Student: The surface this nanobody covers is mostly helical, with a short loop and a mix of charged and hydrophobic side chains. It belongs to a sigma factor-like helix-turn-helix DNA-binding protein from Neglectibacter timonensis.

The target is: MTPKEYLSRYRDLGQSIDAKRAQLQRLREQAVQITQAIRPDRVQSSGDPDRLSGAVARIADAAAEIEQQILQREAVRREIEAAIEKVPDGAQRVLLEYRYLAGYTFEHIAVDMHYSYKQVCRIHGYALEKVKDVLECPIAPVL

The starting nanobody is: QVQLQESGGGLVQAGGSLRLSCAASGNVFSIYLIGWYRQAPGKEREFVAAIFRTGRTNYADSVKGRFTISRDNAKNTVYLQMNSLKPEDTAVYYCASNAGEYWGQGTQVTVSS

Tutor: Every structure here is modeled, and every statement about binding is a prediction from those models, not a measurement. Numbering is sequential along each chain. Swaps are always in the binder, and each variant builds on the best design so far, the baseline.

Student: What does A99S, in CDR3, do?

Tutor: A99S is predicted to strengthen binding. Alanine rests against Y104 in the target's loop; serine keeps that contact and adds a hydrogen bond to it through its own backbone. Binder Y37 also gains packing against target D112. Since the new bond doesn't use the hydroxyl, the benefit may come from how CDR3 settles. The swap joins the baseline.

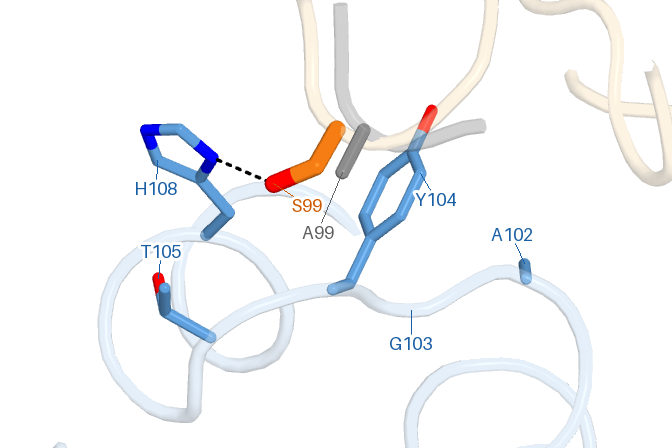
A99S beside target Y104 and H108, with the old side chain gray, the new one orange and target residues blue. Each close-up shows one of several predicted models, with close polar atoms joined by dashes; the discussion ignores those that don't recur across predictions.

Student: And Y32F, in CDR1?

Tutor: Y32F brings a large predicted loss. Phenylalanine still lies against target R77, L101 and A102, and reaches Y10 too, but without the hydroxyl it cannot hydrogen-bond to target E81 and E97. The salt bridge from binder R53 to target E74 also goes. A new backbone bond between binder S99 and target A102 doesn't compensate, which suggests this site wants a polar tip on the ring. Tyrosine stays.

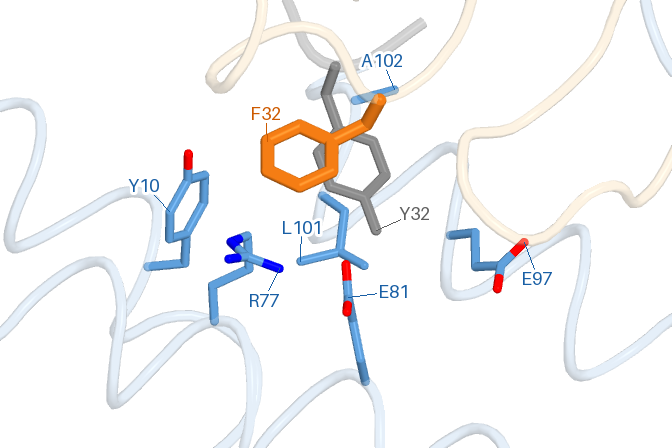
Y32F among target Y10, R77, E81, E97, L101 and A102.

Student: What about F52K with S99V?

Tutor: Predicted affinity decreases sharply, and the variant has no reliable placement on the target. In the baseline, F52 in CDR2 sits against target V94, E97 and Y98. Lysine would bring a charge to that partly hydrophobic patch, while branched valine might crowd target Y104. Either could be responsible, and neither is kept.

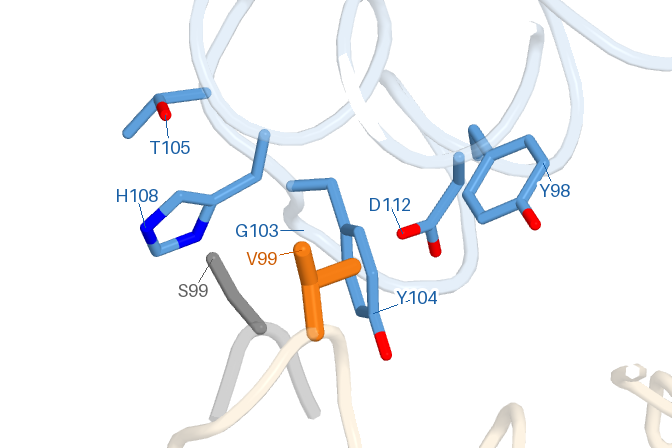
S99V near target G103, Y104 and T105, overlaid on the baseline pose.

Student: How does F52I fare with T54Y?

Tutor: The pair is predicted to impair binding severely. Isoleucine remains hydrophobic but lacks phenylalanine's flat face. Binder T54 fits against target E81 and E97 and hydrogen-bonds to the latter, an arrangement a bulky tyrosine may be unable to reproduce. With the bound geometry uncertain, these are inferences from the old contacts.

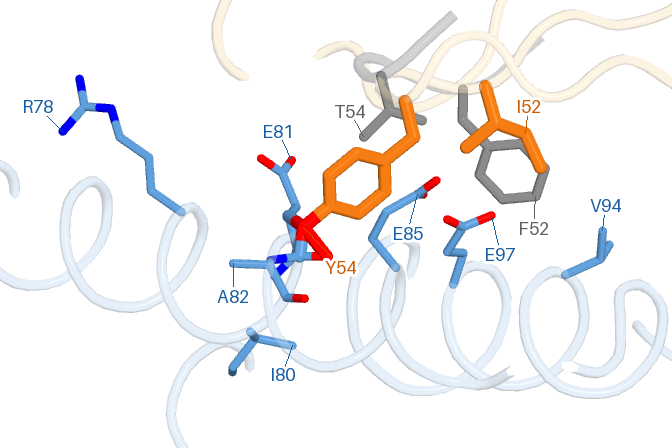
T54Y and F52I with target E81, E85, V94 and E97.

Student: And F52I with R56S?

Tutor: That is a large predicted loss, with no trustworthy pose. Binder R56, in CDR2, forms salt bridges with target E85 and E97 and lies along R93 and V94. Serine has neither its charge nor its reach, although the missing ring at binder position 52 could matter as much.

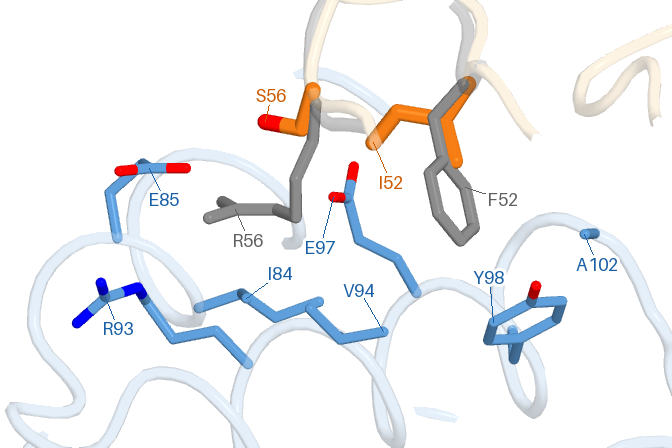
R56S and F52I on the baseline pose, near target E85, R93, V94 and E97.

Student: What happens with Y32L and F52N?

Tutor: Together they are predicted to weaken binding greatly, and the model cannot place the binder with confidence. Leucine cannot supply tyrosine's hydrogen bonds to target E81 and E97, and small, polar asparagine would probably cover target V94 and Y98 poorly. The baseline still carries only A99S.

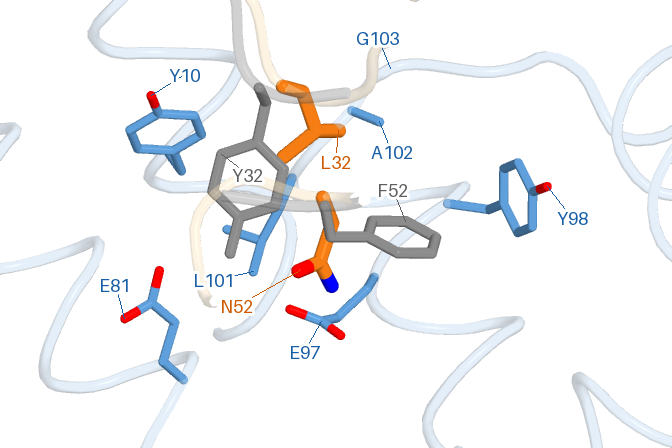
Y32L and F52N on the baseline pose, with target E81, E97, Y98 and L101.

Student: What about T54S with N98R?

Tutor: Predicted affinity increases. Serine keeps threonine's hydrogen bond to target E97 while shedding a methyl group and the packing against E81 and E97. In CDR3, the new arginine only grazes target Y104, much as asparagine does. Elsewhere, binder F29 meets target Y10 and R73, and binder S99 bonds to the backbone of target T105, though binder R53 loses its hold on target E74 and R77. The interface seems to readjust, and neither swap can take sole credit. Both enter the baseline.

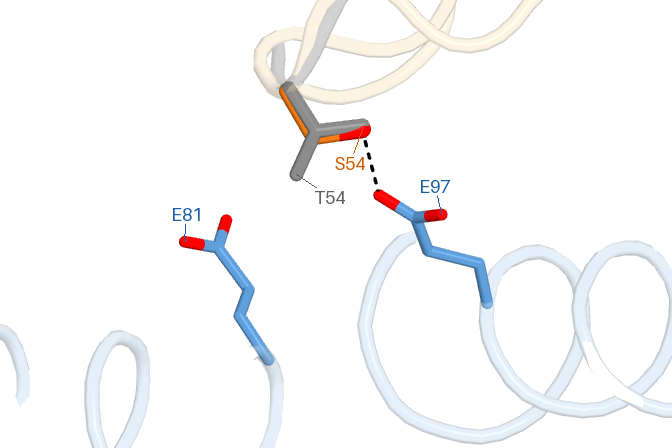
T54S next to target E81 and E97.

Student: And R56M with N58Y, both in CDR2?

Tutor: Predicted binding is about unchanged. Methionine packs along target R93, V94 and E97, giving up the salt bridges to E85 and E97 but also removing a positive charge from beside R93. Binder N58 hydrogen-bonds to target Y98 and the backbone of D112; tyrosine instead leans on target V94 and M113 and bonds to the M113 backbone. The new packing may offset the lost polar contacts. The baseline stays as it is.

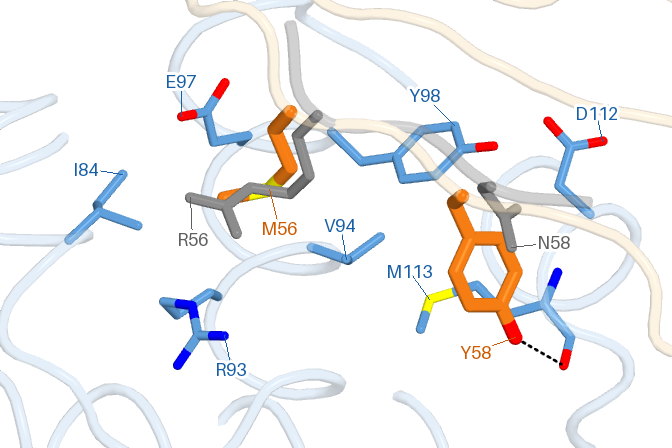
R56M and N58Y among target R93, V94, E97, Y98, D112 and M113.

Student: What do L33A and G100Q do?

Tutor: They give a predicted gain. Leucine in CDR1 touches target Y98, A102 and Y104, whereas alanine touches only Y104. Glycine in CDR3 brushes target H108, and glutamine has no lasting contact, so the local contacts don't explain the result. Elsewhere, binder R53 regains target E74 and R77, and binder R56 packs against target E97, while binder F29, Y32 and Y37 lose contacts with target Y10, E97 and H108, respectively. Perhaps the pair lets CDR2 seat better. Both are carried forward.

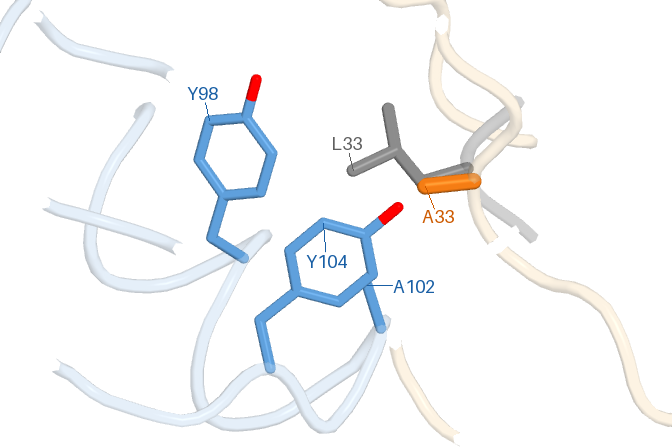
L33A beside target Y98, A102 and Y104.

Student: How about F52N with S99G?

Tutor: Predicted affinity decreases steeply, leaving no dependable pose. Asparagine removes the ring that covers target V94, E97 and Y98. Binder S99 now nestles against target G103 and Y104, and glycine could loosen that part of CDR3. The two effects can't be separated.

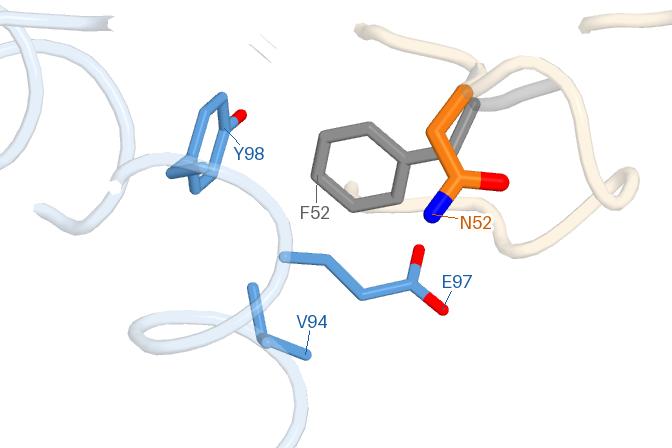
F52N on the baseline pose, facing target V94, E97 and Y98.

Student: What does R98G do alone?

Tutor: R98G is predicted to impair binding heavily. In this baseline, binder R98 lies against target Y104 and H108, hydrogen-bonds to both through its backbone, and bonds to H108 through its side chain. The glycine variant finds no convincing placement. Losing the side chain plausibly costs the packing, and the added flexibility may unsettle the backbone bonds too.

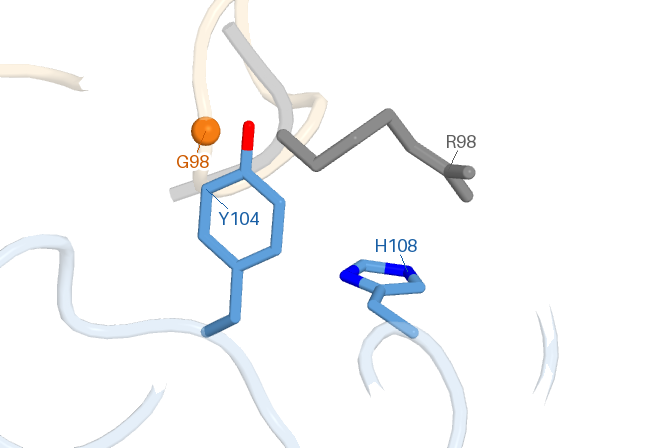
R98G on the baseline pose, beside target Y104 and H108.

Student: And Y32W with F52W?

Tutor: The predicted loss is large, and the pose is unresolved. Binder Y32 now fits among target Y10, R77, L101 and A102 and bonds to E81, while binder F52 covers its patch at target V94 and Y98. Tryptophan keeps both positions aromatic, but its double ring may be too large for one or both.

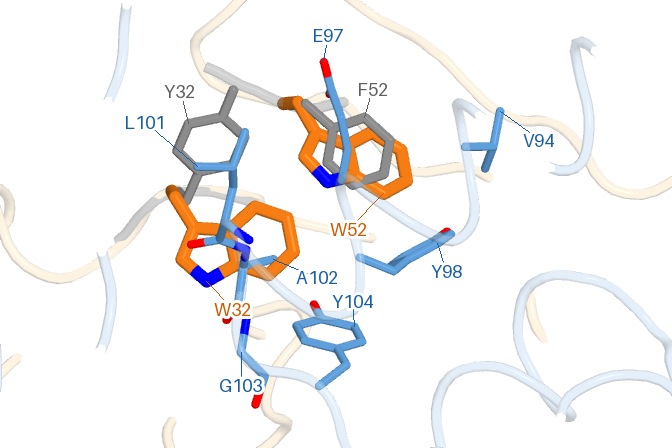
Y32W and F52W on the baseline pose, near target V94, E97, Y98, L101 and A102.

Student: What if Y32W comes with S54G?

Tutor: That combination is predicted to weaken binding drastically, with no clear bound arrangement. It removes the hydroxyls that link binder Y32 to target E81 and binder S54 to target E97. Those acids may be left without partners, though tryptophan's bulk or glycine's flexibility could also contribute.

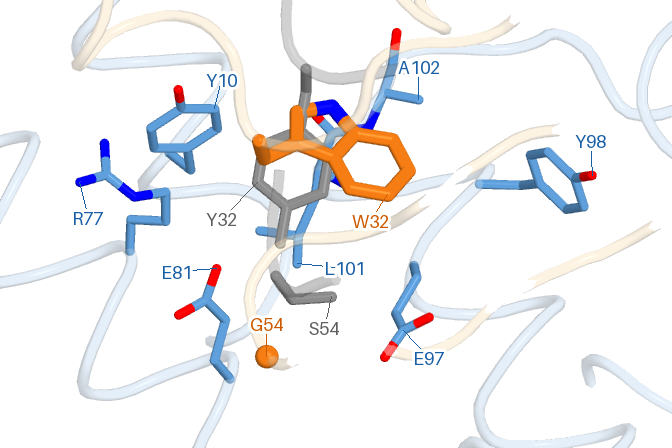
Y32W and S54G with target Y10, R77, E81 and E97.

Student: What about R98Y and E101A, in CDR3?

Tutor: Predicted affinity decreases greatly. Binder R98 and E101 both hydrogen-bond to target H108. Alanine's side chain cannot do that, and a rigid tyrosine may not follow arginine's path along target Y104 and H108. The modeled complex is too uncertain to show new contacts.

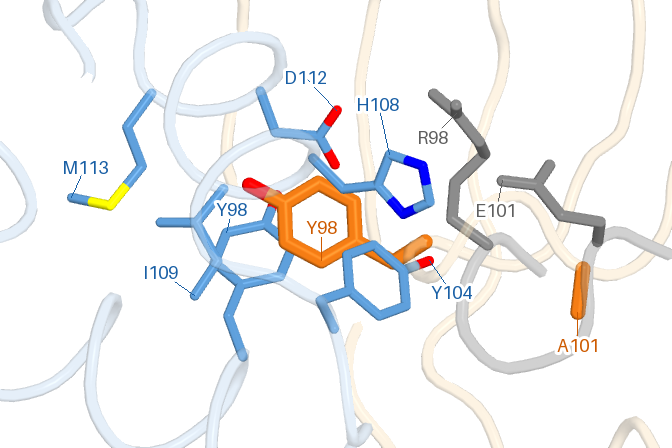
R98Y and E101A on the baseline pose, near target Y104, H108 and D112.

Student: And S97Y?

Tutor: S97Y produces a large predicted loss, without a credible pose. This CDR3 serine only skims target Y104, so lost contacts explain little. There may simply be no room for a ring, either against the target or within the binder's own loop.

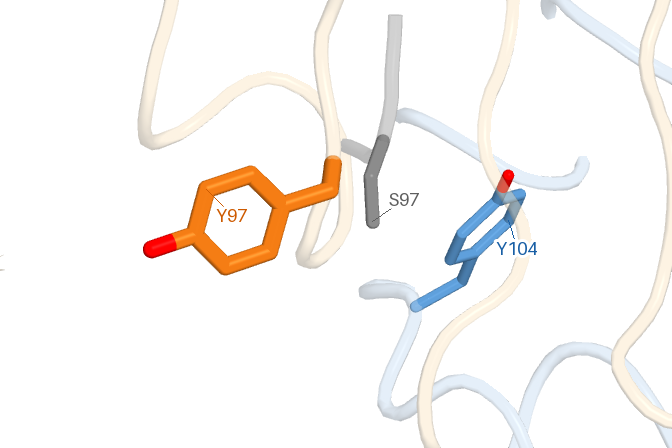
S97Y beside target Y104.

Student: What does N27Q, in CDR1, do?

Tutor: N27Q is predicted to impair binding severely, and the binder's placement becomes doubtful. Asparagine makes only glancing contact with target R21, and glutamine offers the same amide on a chain one carbon longer. The contacts don't account for so large an effect.

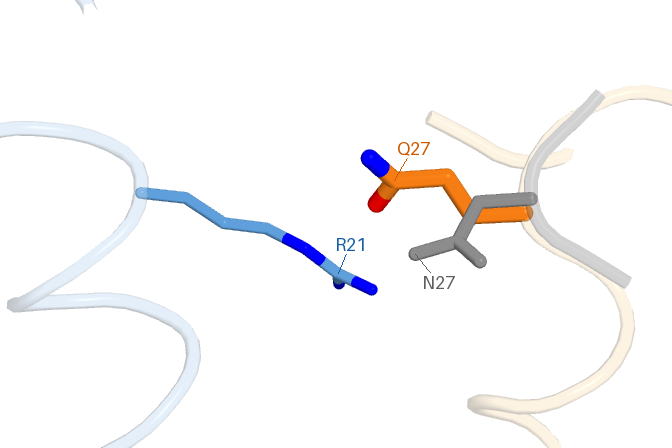
N27Q on the baseline pose, near target R21.

Student: And R53S, in CDR2?

Tutor: R53S is predicted to weaken binding greatly. Arginine forms a salt bridge with target E74 and lies against target R77 despite their like charges; serine holds no stable contact. Binder A33 also loses its packing on target Y104, and binder R98 loses its backbone bond to that tyrosine and its side-chain bond to target H108. R53 may therefore help orient the whole binder, and it stays.

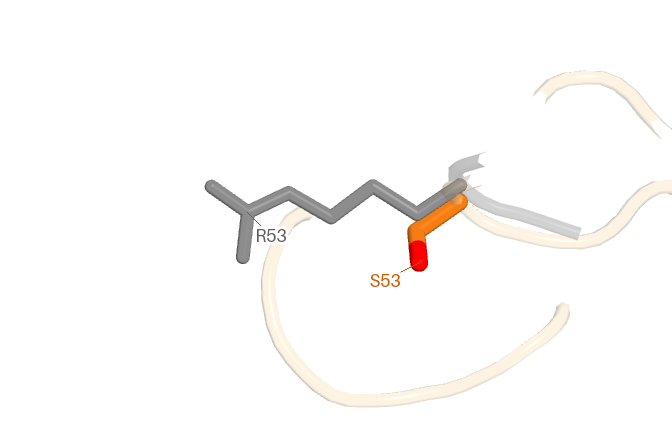
R53S with the baseline binder laid onto the variant's pose, and no target residue close enough to draw.

Student: Which design is best overall?

Tutor: The one carrying L33A, T54S, N98R, A99S and G100Q, which shows a large predicted gain over the start and a confidently modeled interface.

Its sequence is: QVQLQESGGGLVQAGGSLRLSCAASGNVFSIYAIGWYRQAPGKEREFVAAIFRSGRTNYADSVKGRFTISRDNAKNTVYLQMNSLKPEDTAVYYCASRSQEYWGQGTQVTVSS

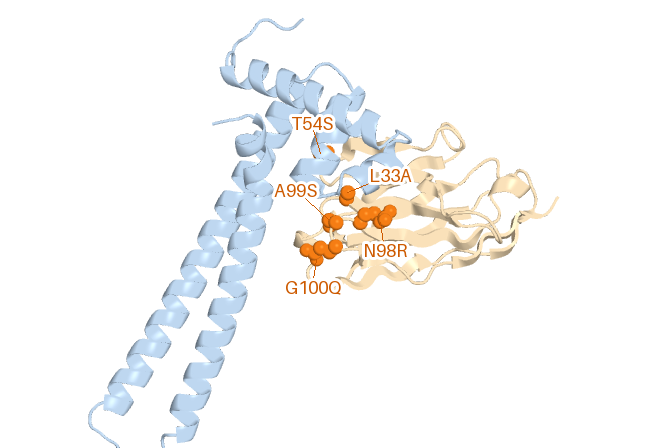
The final complex, with the target pale blue, the binder pale orange and the side chains that differ from the start as orange spheres.

Student: So what does this target want from a binder?

Tutor: The predictions favor polar partners for its acids, set beside well-fitted packing. That means tyrosine at binder position 32, with its hydroxyl on target E81; arginine at 53, reaching target E74; and a small hydroxyl side chain at 54 for target E97. Phenylalanine at 52 appears to suit target V94 and Y98, although it is only ever replaced alongside another swap. Binder positions 56 and 58 allow more freedom, with methionine and tyrosine together about matching arginine and asparagine.

Around target Y104 and H108, the predictions favor binder R98, accompanied by S99, E101 and a small A33, though the last two are never changed in isolation. They disfavor stripping the hydroxyl from binder Y32, cutting back the arginines at 53 or 98, putting a bulky ring at 97, or lengthening N27, and every combination that replaces F52 or puts tryptophan at 32 brings a large predicted loss.